The target was a branched-chain amino acid aminotransferase from Bacillales, possibly a single domain of it: MKFHLLGEKTKVEIDVLAREYPNSSDYWDGNWVISNVKVEIPGYYVDFNASLRTDDIRDFVNDLKSMNRYLTGKAILKNLESFIHFEGEMDKLGHIDWSGETCYPAGSGAVLTFEFVSNQSYLEDLIKELEDITYVYPVIGES

The starting binder was an antibody Fv with a heavy chain (HC) and a light chain (LC): VH: QVQLVQSGAEVKKPGSSVKVSCKASGGSFTQDWIHWVRQAPGQGLEWIGRIFPEYDLINYNQKFKGRATITADKSTSTAYMELSSLRSEDTAVYYCARVYYEGNELYNYWGQGTLVTVSS VL: QIQLTQSPSSLSASVGDRVTITCSASSSKGKLYWYQQKPGKAPKAWIYYASRLASGVPSRFSGSGSGTDYTLTISSLQPEDFATYYCQQDKDQLSTFGGGTKVEIK

Predicted complex (target, then binder):
Amino acid sequence: MKFHLLGEKTKVEIDVLAREYPNSSDYWDGNWVISNVKVEIPGYYVDFNASLRTDDIRDFVNDLKSMNRYLTGKAILKNLESFIHFEGEMDKLGHIDWSGETCYPAGSGAVLTFEFVSNQSYLEDLIKELEDITYVYPVIGES
Amino acid sequence: QVQLVQSGAEVKKPGSSVKVSCKASGGSFTQDWIHWVRQAPGQGLEWIGRIFPEYDLINYNQKFKGRATITADKSTSTAYMELSSLRSEDTAVYYCARVYYEGNELYNYWGQGTLVTVSS
Amino acid sequence: QIQLTQSPSSLSASVGDRVTITCSASSSKGKLYWYQQKPGKAPKAWIYYASRLASGVPSRFSGSGSGTDYTLTISSLQPEDFATYYCQQDKDQLSTFGGGTKVEIK
Repeated sequence: MKFHLLGEKTKVEIDVLAREYPNSSDYWDGNWVISNVKVEIPGYYVDFNASLRTDDIRDFVNDLKSMNRYLTGKAILKNLESFIHFEGEMDKLGHIDWSGETCYPAGSGAVLTFEFVSNQSYLEDLIKELEDITYVYPVIGES
Repeated sequence: QVQLVQSGAEVKKPGSSVKVSCKASGGSFTQDWIHWVRQAPGQGLEWIGRIFPEYDLINYNQKFKGRATITADKSTSTAYMELSSLRSEDTAVYYCARVYYEGNELYNYWGQGTLVTVSS
Repeated sequence: QIQLTQSPSSLSASVGDRVTITCSASSSKGKLYWYQQKPGKAPKAWIYYASRLASGVPSRFSGSGSGTDYTLTISSLQPEDFATYYCQQDKDQLSTFGGGTKVEIK
């Protein structure tokens, strides 16, 4: 199941593929999801697999919903070992200023940093994609 | 019921490579992490890396990047670890291990180990 | 990289003694596991998530700790507990073992 961060000449695609431990009911291990990360920017292309967490995705969609409702604020998607770090902030014109970083292998690999802008109408599409993902991949168990 | 059977002991010269196999039976091979761990004589355990065979999701201990290659053959339910540019300090027992959950129960099964001896 | 320091590296104790082994981690965000290994055998999972006993582990074993400091305790040492114990920290795709603690019977 895919979600996208889109701007002019920038495309980030994250494809949530499966739980790492599909039979676990444990919060610690049950919330790892295997994901593919693709980034296309002028002159650069990224494609690697990563482990993300359902609780990080949930927090990201909650940040985006708050941003969309109040027309201000930040949304952050990052993972513990820094495969990815995406941060969006809504400006006074209703645009979202994104900064992105990917690192592969995590913690020690090549780092790609980039910036882009998306418009407010895109934010509702992103939230819908993420809601569909959190419905299929809910946070399980309690910490 | 879950068994991991590793390839036999090997004697190698410095500068060569070794490829250790780990055949799994019982349970789902492609949807479990297969770990590789080594233990030099009289020393502790050292994690090499792991693979999730369904998606070829692979993580390495940074110490072994560039020398270790972990692969899997889903059709034979077999994982492989290849270590290149062997040195005498690579002499160790090499283990594979399978880690999975069933409900809230954690299962952790180890192969019998493969002794690799590097000598001139 | 996560670093784990186990203490002591070895100890000698009598049957019936209380034994405590410590593990200090360089990162507070990892999950901690304990393994038991007997000579010539593969390790066995013993304690996971710092405190949860693996199936079949006797109740005289306990684990505790959080953050960076963890302990494994044997309340009354038995002859079958003679082994080397390893901690392992698993943090976000990377795993590291401690140096081990050898428990010998006096």

Residues were numbered sequentially along each chain. The site comprised target strands around L17, I34 and N49 to S51, a loop from E20 to D26, the helical residue D29, and loops around E81 and P105. CDR-H1 and CDR-H2 covered target E20 and the strands, while CDR-H3 followed the loop toward target D29, which LC K31 and LC Y49 also contacted. CDR-L3 lay against target S51 and E81. All structures and outcomes were computational predictions, and none was measured in an assay. Each trial was compared with the parent sequence, the best design up to that point.

In trial 1, with Y to H at HC position 101, predicted affinity for the target decreased. The tyrosine had rested against target Y21, S24 and D29 and formed a hydrogen bond to D29. The variant could not be placed reliably, but the shorter histidine may have been unable to span the same residues.

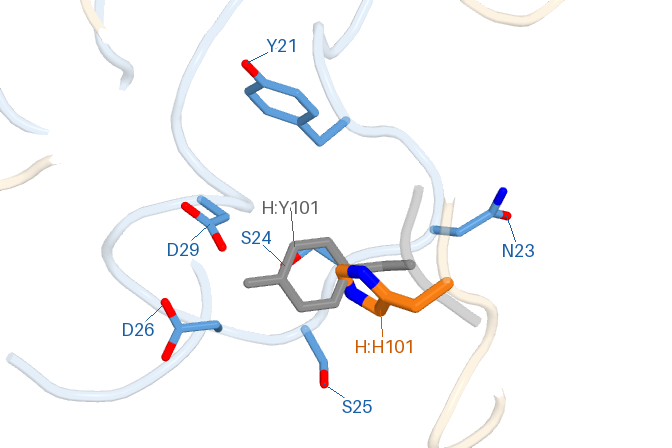
Y to H at HC position 101, with the old side chain gray, the new one orange, and target Y21, N23 to D26 and D29 blue. The close-ups each come from a single predicted structure, whose polar contacts are dashed; only those that persist from model to model count as bonds in the text.

Once Q to L was made at LC position 93 in trial 2, the binder was predicted to hold the target about as tightly as the parent sequence did. Glutamine had hydrogen-bonded to target S51 and touched F83, whereas leucine lay along target N49, A50 and S51. The new packing may have offset the lost interactions, which included HC F52 against target I34. The substitution was not retained.

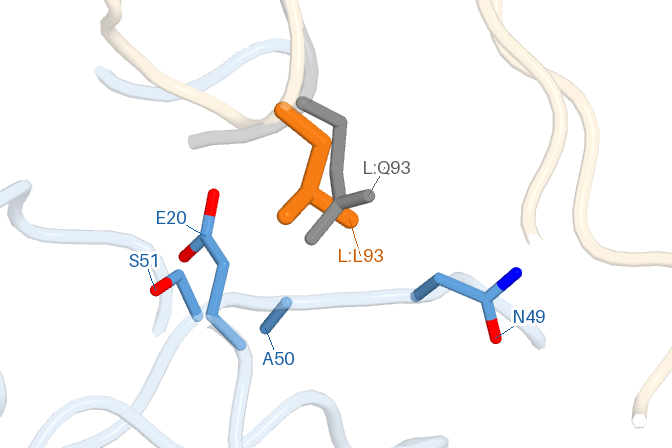
Q to L at LC position 93, with the old binder overlaid on the new pose, near target E20 and N49 to S51.

Trial 3 set G to D at HC position 103 against the parent sequence, and its computed binding was inferior. The glycine backbone had hydrogen-bonded to the backbone of target N23. No dependable pose emerged for the variant, although such a close approach plausibly left little room for a side chain.

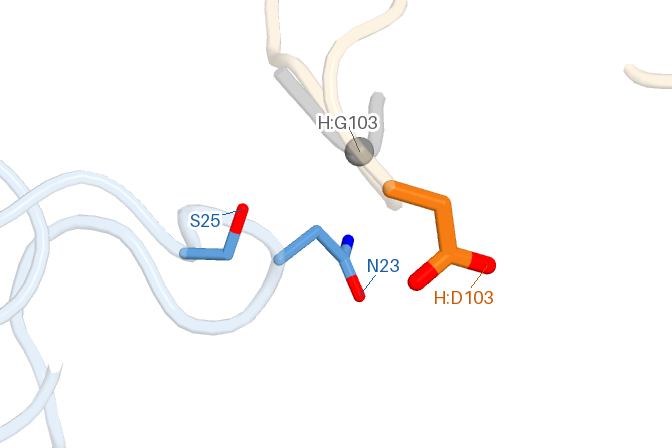
G to D at HC position 103, beside target N23 and S25.

In trial 4, Y to N at HC position 101 was predicted to leave the binder less able to bind. The new contacts were uncertain. Asparagine can donate a hydrogen bond, but it probably lacked both the reach to target D29 and the ring surface that had met target Y21 and S24.

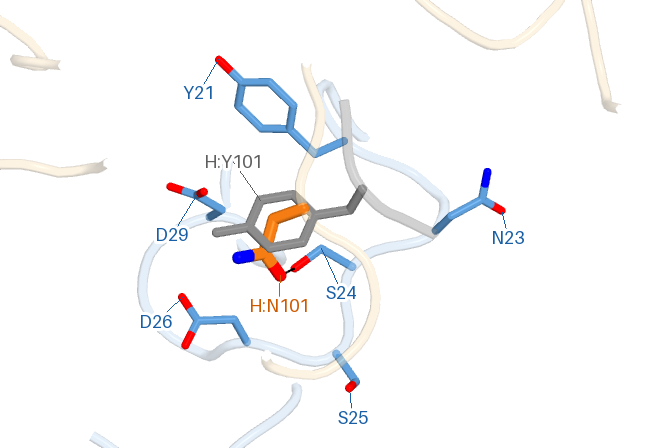
Y to N at HC position 101, with target Y21, N23 to D26 and D29.

The trial 5 variant, D to Y at LC position 92, showed better predicted binding. Aspartate had hydrogen-bonded to target N79 but placed its negative charge near that of target E81. Tyrosine instead made a backbone hydrogen bond to E81 and packed against target E81, A106 and G107. Elsewhere, HC G103 and N104 gained backbone hydrogen bonds to target S25. Relief of repulsion and added packing probably both contributed, and this variant became the parent sequence.

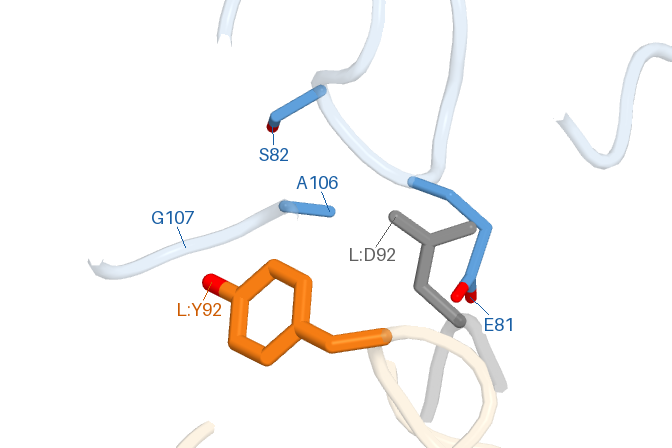
D to Y at LC position 92, with the old binder overlaid on the new pose, near target E81, S82, A106 and G107.

With L to Y at HC position 57 in trial 6, predicted affinity increased greatly. Leucine had contacted target I34 and N49. Tyrosine kept both, extended to target L17 and S35, and hydrogen-bonded to the target backbone at S35 and A50. Nearby, HC I58 gained a backbone hydrogen bond to target N49, and HC F52 reached target P22. A ring tipped with a hydroxyl appeared to suit strands offering both nonpolar side chains and accessible backbone. The substitution was carried forward alongside LC Y92.

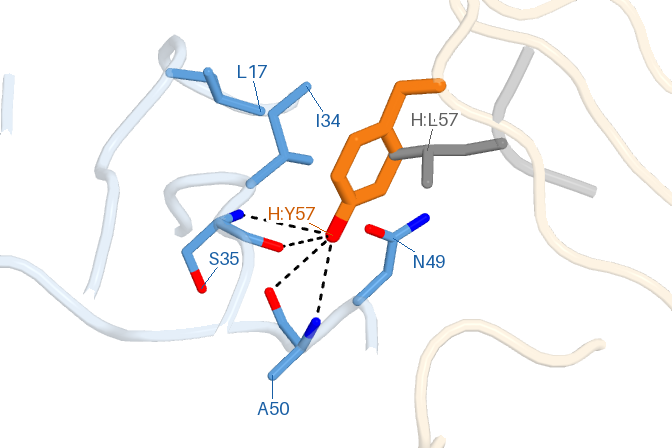
L to Y at HC position 57, among target L17, I34, S35, N49 and A50.

After G to S at HC position 103 in trial 7, the binder was expected to grip more loosely than the parent sequence. Glycine had bonded to the backbones of target N23 and S25, whereas serine made no persistent contact. Gains elsewhere, including HC Y101 against target N23, did not compensate. Even a small side chain seemed to disturb the pairing of the two loops.

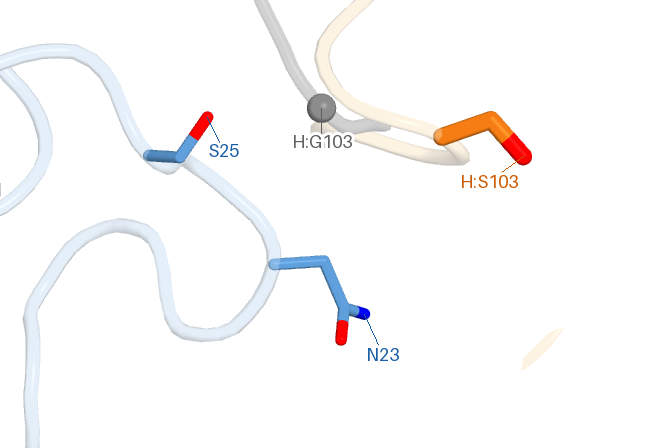
G to S at HC position 103, beside target N23 and S25.

Trial 8 compared Y to R at HC position 101 with the parent sequence, and modelled binding was far inferior. Arginine might in principle have paired with target D29, but no reliable arrangement was obtained. Together with histidine and asparagine, it suggested that neither polarity nor charge could replace the fit of tyrosine against target Y21, S24 and D29.

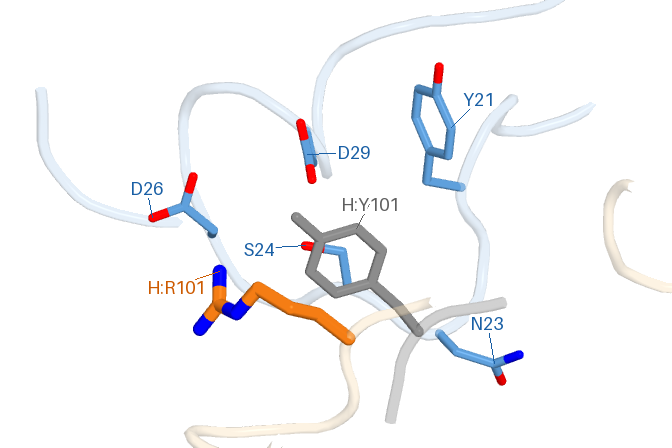
Y to R at HC position 101, with target Y21, N23, S24, D26 and D29.

In trial 9, G to R at HC position 103 was predicted to leave the binder much less able to bind. The backbone bonds from this position to target N23 and S25 disappeared, and arginine found no stable partner. CDR-H2 also lost contacts with target P22, S35 and N49, suggesting that bulk here shifted the wider interface.

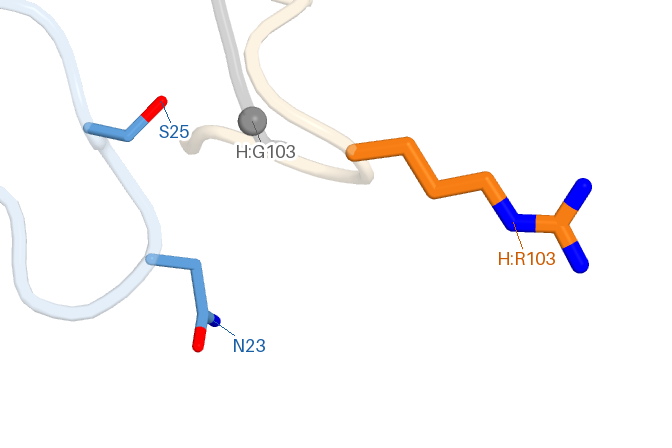
G to R at HC position 103, beside target N23 and S25.

The trial 10 variant, Y to R at LC position 92, showed poorer computed binding. Arginine kept the backbone hydrogen bond to target E81 and the packing against E81 and A106, but touched target F83 instead of G107. A charge complementary to E81 was apparently worth less than the fit of the ring.

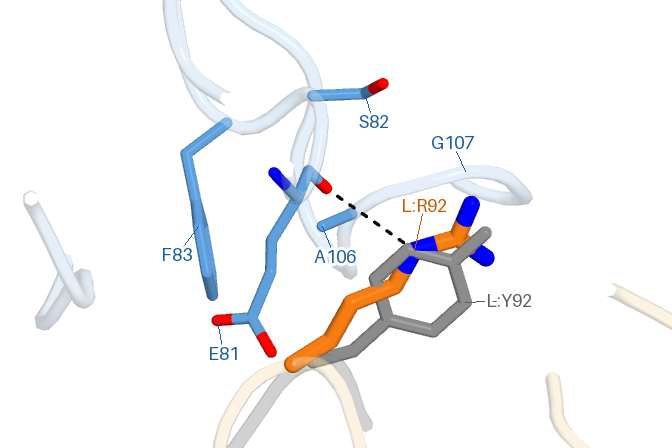
Y to R at LC position 92, near target E81 to F83, A106 and G107.

With F to D at HC position 52 in trial 11, predicted affinity fell sharply. Phenylalanine had covered target A18, P22 and I34. The variant's position on the target remained unresolved, but a short, charged side chain would be expected to cover this nonpolar patch poorly and be costly to bury.

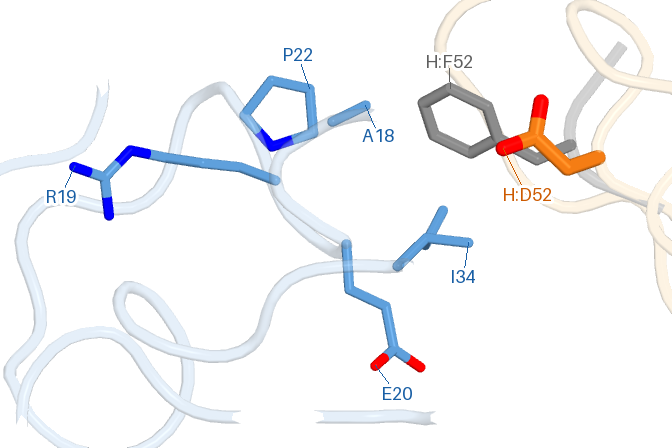
F to D at HC position 52, with target A18 to E20, P22 and I34.

Once Q to Y was made at LC position 93 in trial 12, the modelled grip was far looser than that of the parent sequence. Glutamine had fitted against target A50 and S51 and hydrogen-bonded to the A50 backbone. The variant gave no trustworthy pose. Since leucine had been tolerated in the starting design, the bulk of the ring was a likelier cause than loss of the amide.

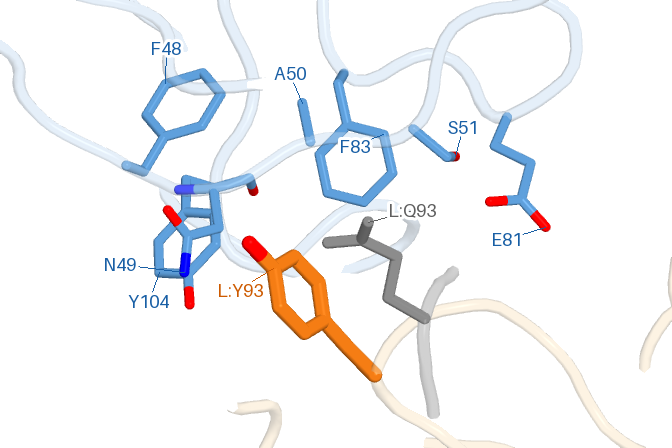
Q to Y at LC position 93, overlaid on the earlier design's pose, near target F48 to S51, E81, F83 and Y104.

Trial 13 set G to D at HC position 103 against the parent sequence, which now carried both new tyrosines, and predicted binding was far inferior. Again the complex could not be modelled with confidence. The gains at other positions evidently did not remove the need for glycine opposite target N23 and S25.

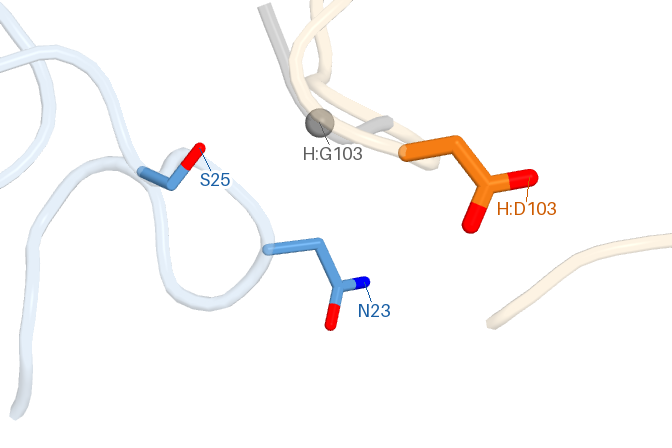
G to D at HC position 103, with target N23 and S25.

In trial 14, W to I at HC position 33 was expected to reduce the binder's ability to bind. Tryptophan had hydrogen-bonded to the backbone of target E20 and lain against E20, Y21 and I34. Isoleucine only grazed E20 and Y21, and HC F52 lost contact with target P22. Hydrophobicity alone seemed insufficient without the breadth and NH donor of the indole.

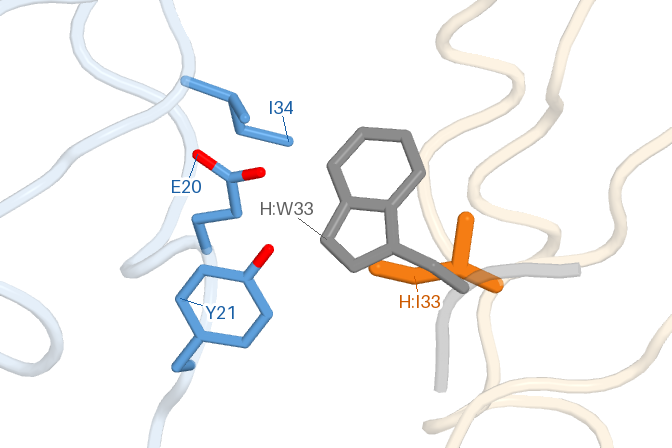
W to I at HC position 33, near target E20, Y21 and I34.

The trial 15 variant, Y to K at HC position 57, showed much poorer predicted binding. Lysine retained contact with target I34 and the bond to the A50 backbone, but lost target L17, S35 and N49. Target E20 also lost its hydrogen bond from HC W33 and its salt bridge with HC R50. A slender, flexible chain probably could not cover the strands as the ring had.

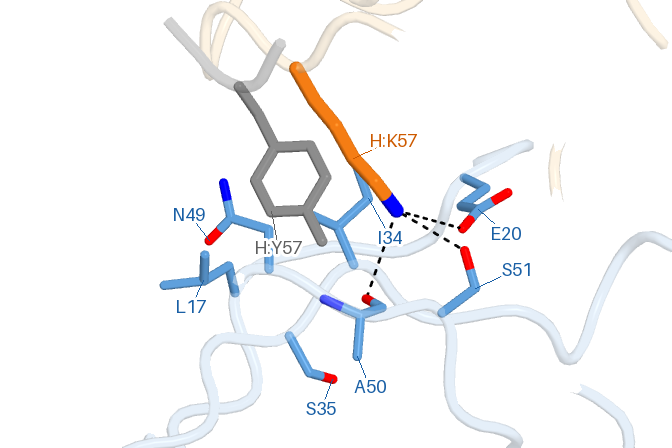
Y to K at HC position 57, among target L17, E20, I34, S35 and N49 to S51.

With Q to S at HC position 31 in trial 16, predicted affinity stayed about the same. Glutamine had leaned on target P22, which serine scarcely reached, so this contact appeared to contribute little. The parent sequence was kept.

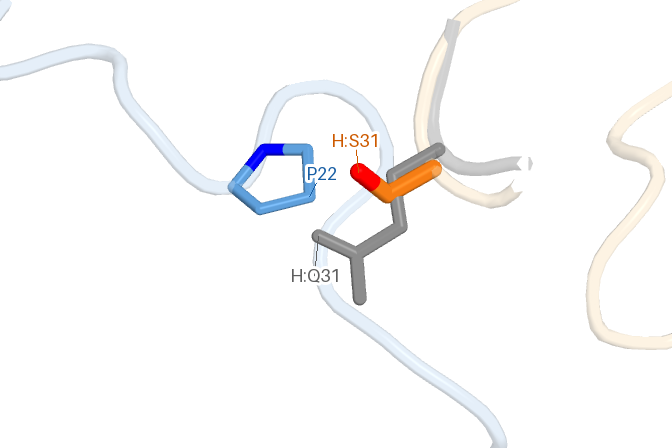
Q to S at HC position 31, beside target P22.

The best design overall combined D to Y at LC position 92 with L to Y at HC position 57: VH: QVQLVQSGAEVKKPGSSVKVSCKASGGSFTQDWIHWVRQAPGQGLEWIGRIFPEYDYINYNQKFKGRATITADKSTSTAYMELSSLRSEDTAVYYCARVYYEGNELYNYWGQGTLVTVSS VL: QIQLTQSPSSLSASVGDRVTITCSASSSKGKLYWYQQKPGKAPKAWIYYASRLASGVPSRFSGSGSGTDYTLTISSLQPEDFATYYCQQDKYQLSTFGGGTKVEIK

It was predicted to bind far better than the starting design, although its interface was modelled with only moderate confidence.

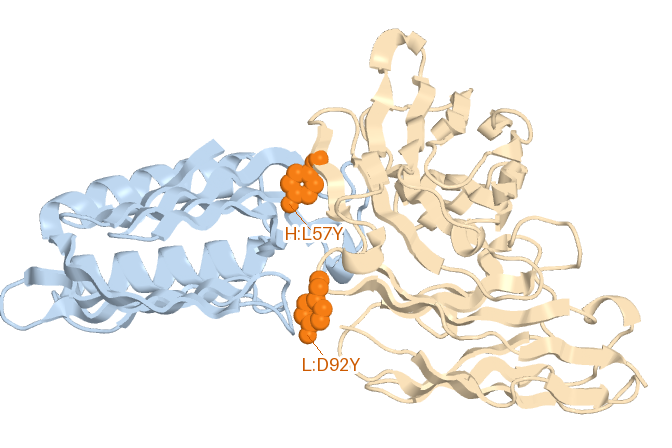
The whole final complex, with the target pale blue, the binder pale orange, and the HC Y57 and LC Y92 side chains as orange spheres.

Overall, the predictions favored aromatic side chains spread across the site. Tyrosine at HC position 57 gave the largest gain, covering the target strands while bonding to their backbone. HC W33 and HC Y101 likewise combined packing with hydrogen bonds, at target E20 and D29 respectively, and HC F52 covered a nonpolar patch. Beside target E81, tyrosine at LC position 92 was preferred to either aspartate or arginine. Charged or smaller replacements fared worse wherever they were tried at these five positions.

Elsewhere the predictions favored limited bulk. LC position 93 accepted glutamine or leucine, and HC position 31 glutamine or serine, while HC position 103 did best as glycine, paired with the target backbone. The substitutions to avoid there were a large ring at LC position 93 and, judging by all those tried, any side chain at HC position 103.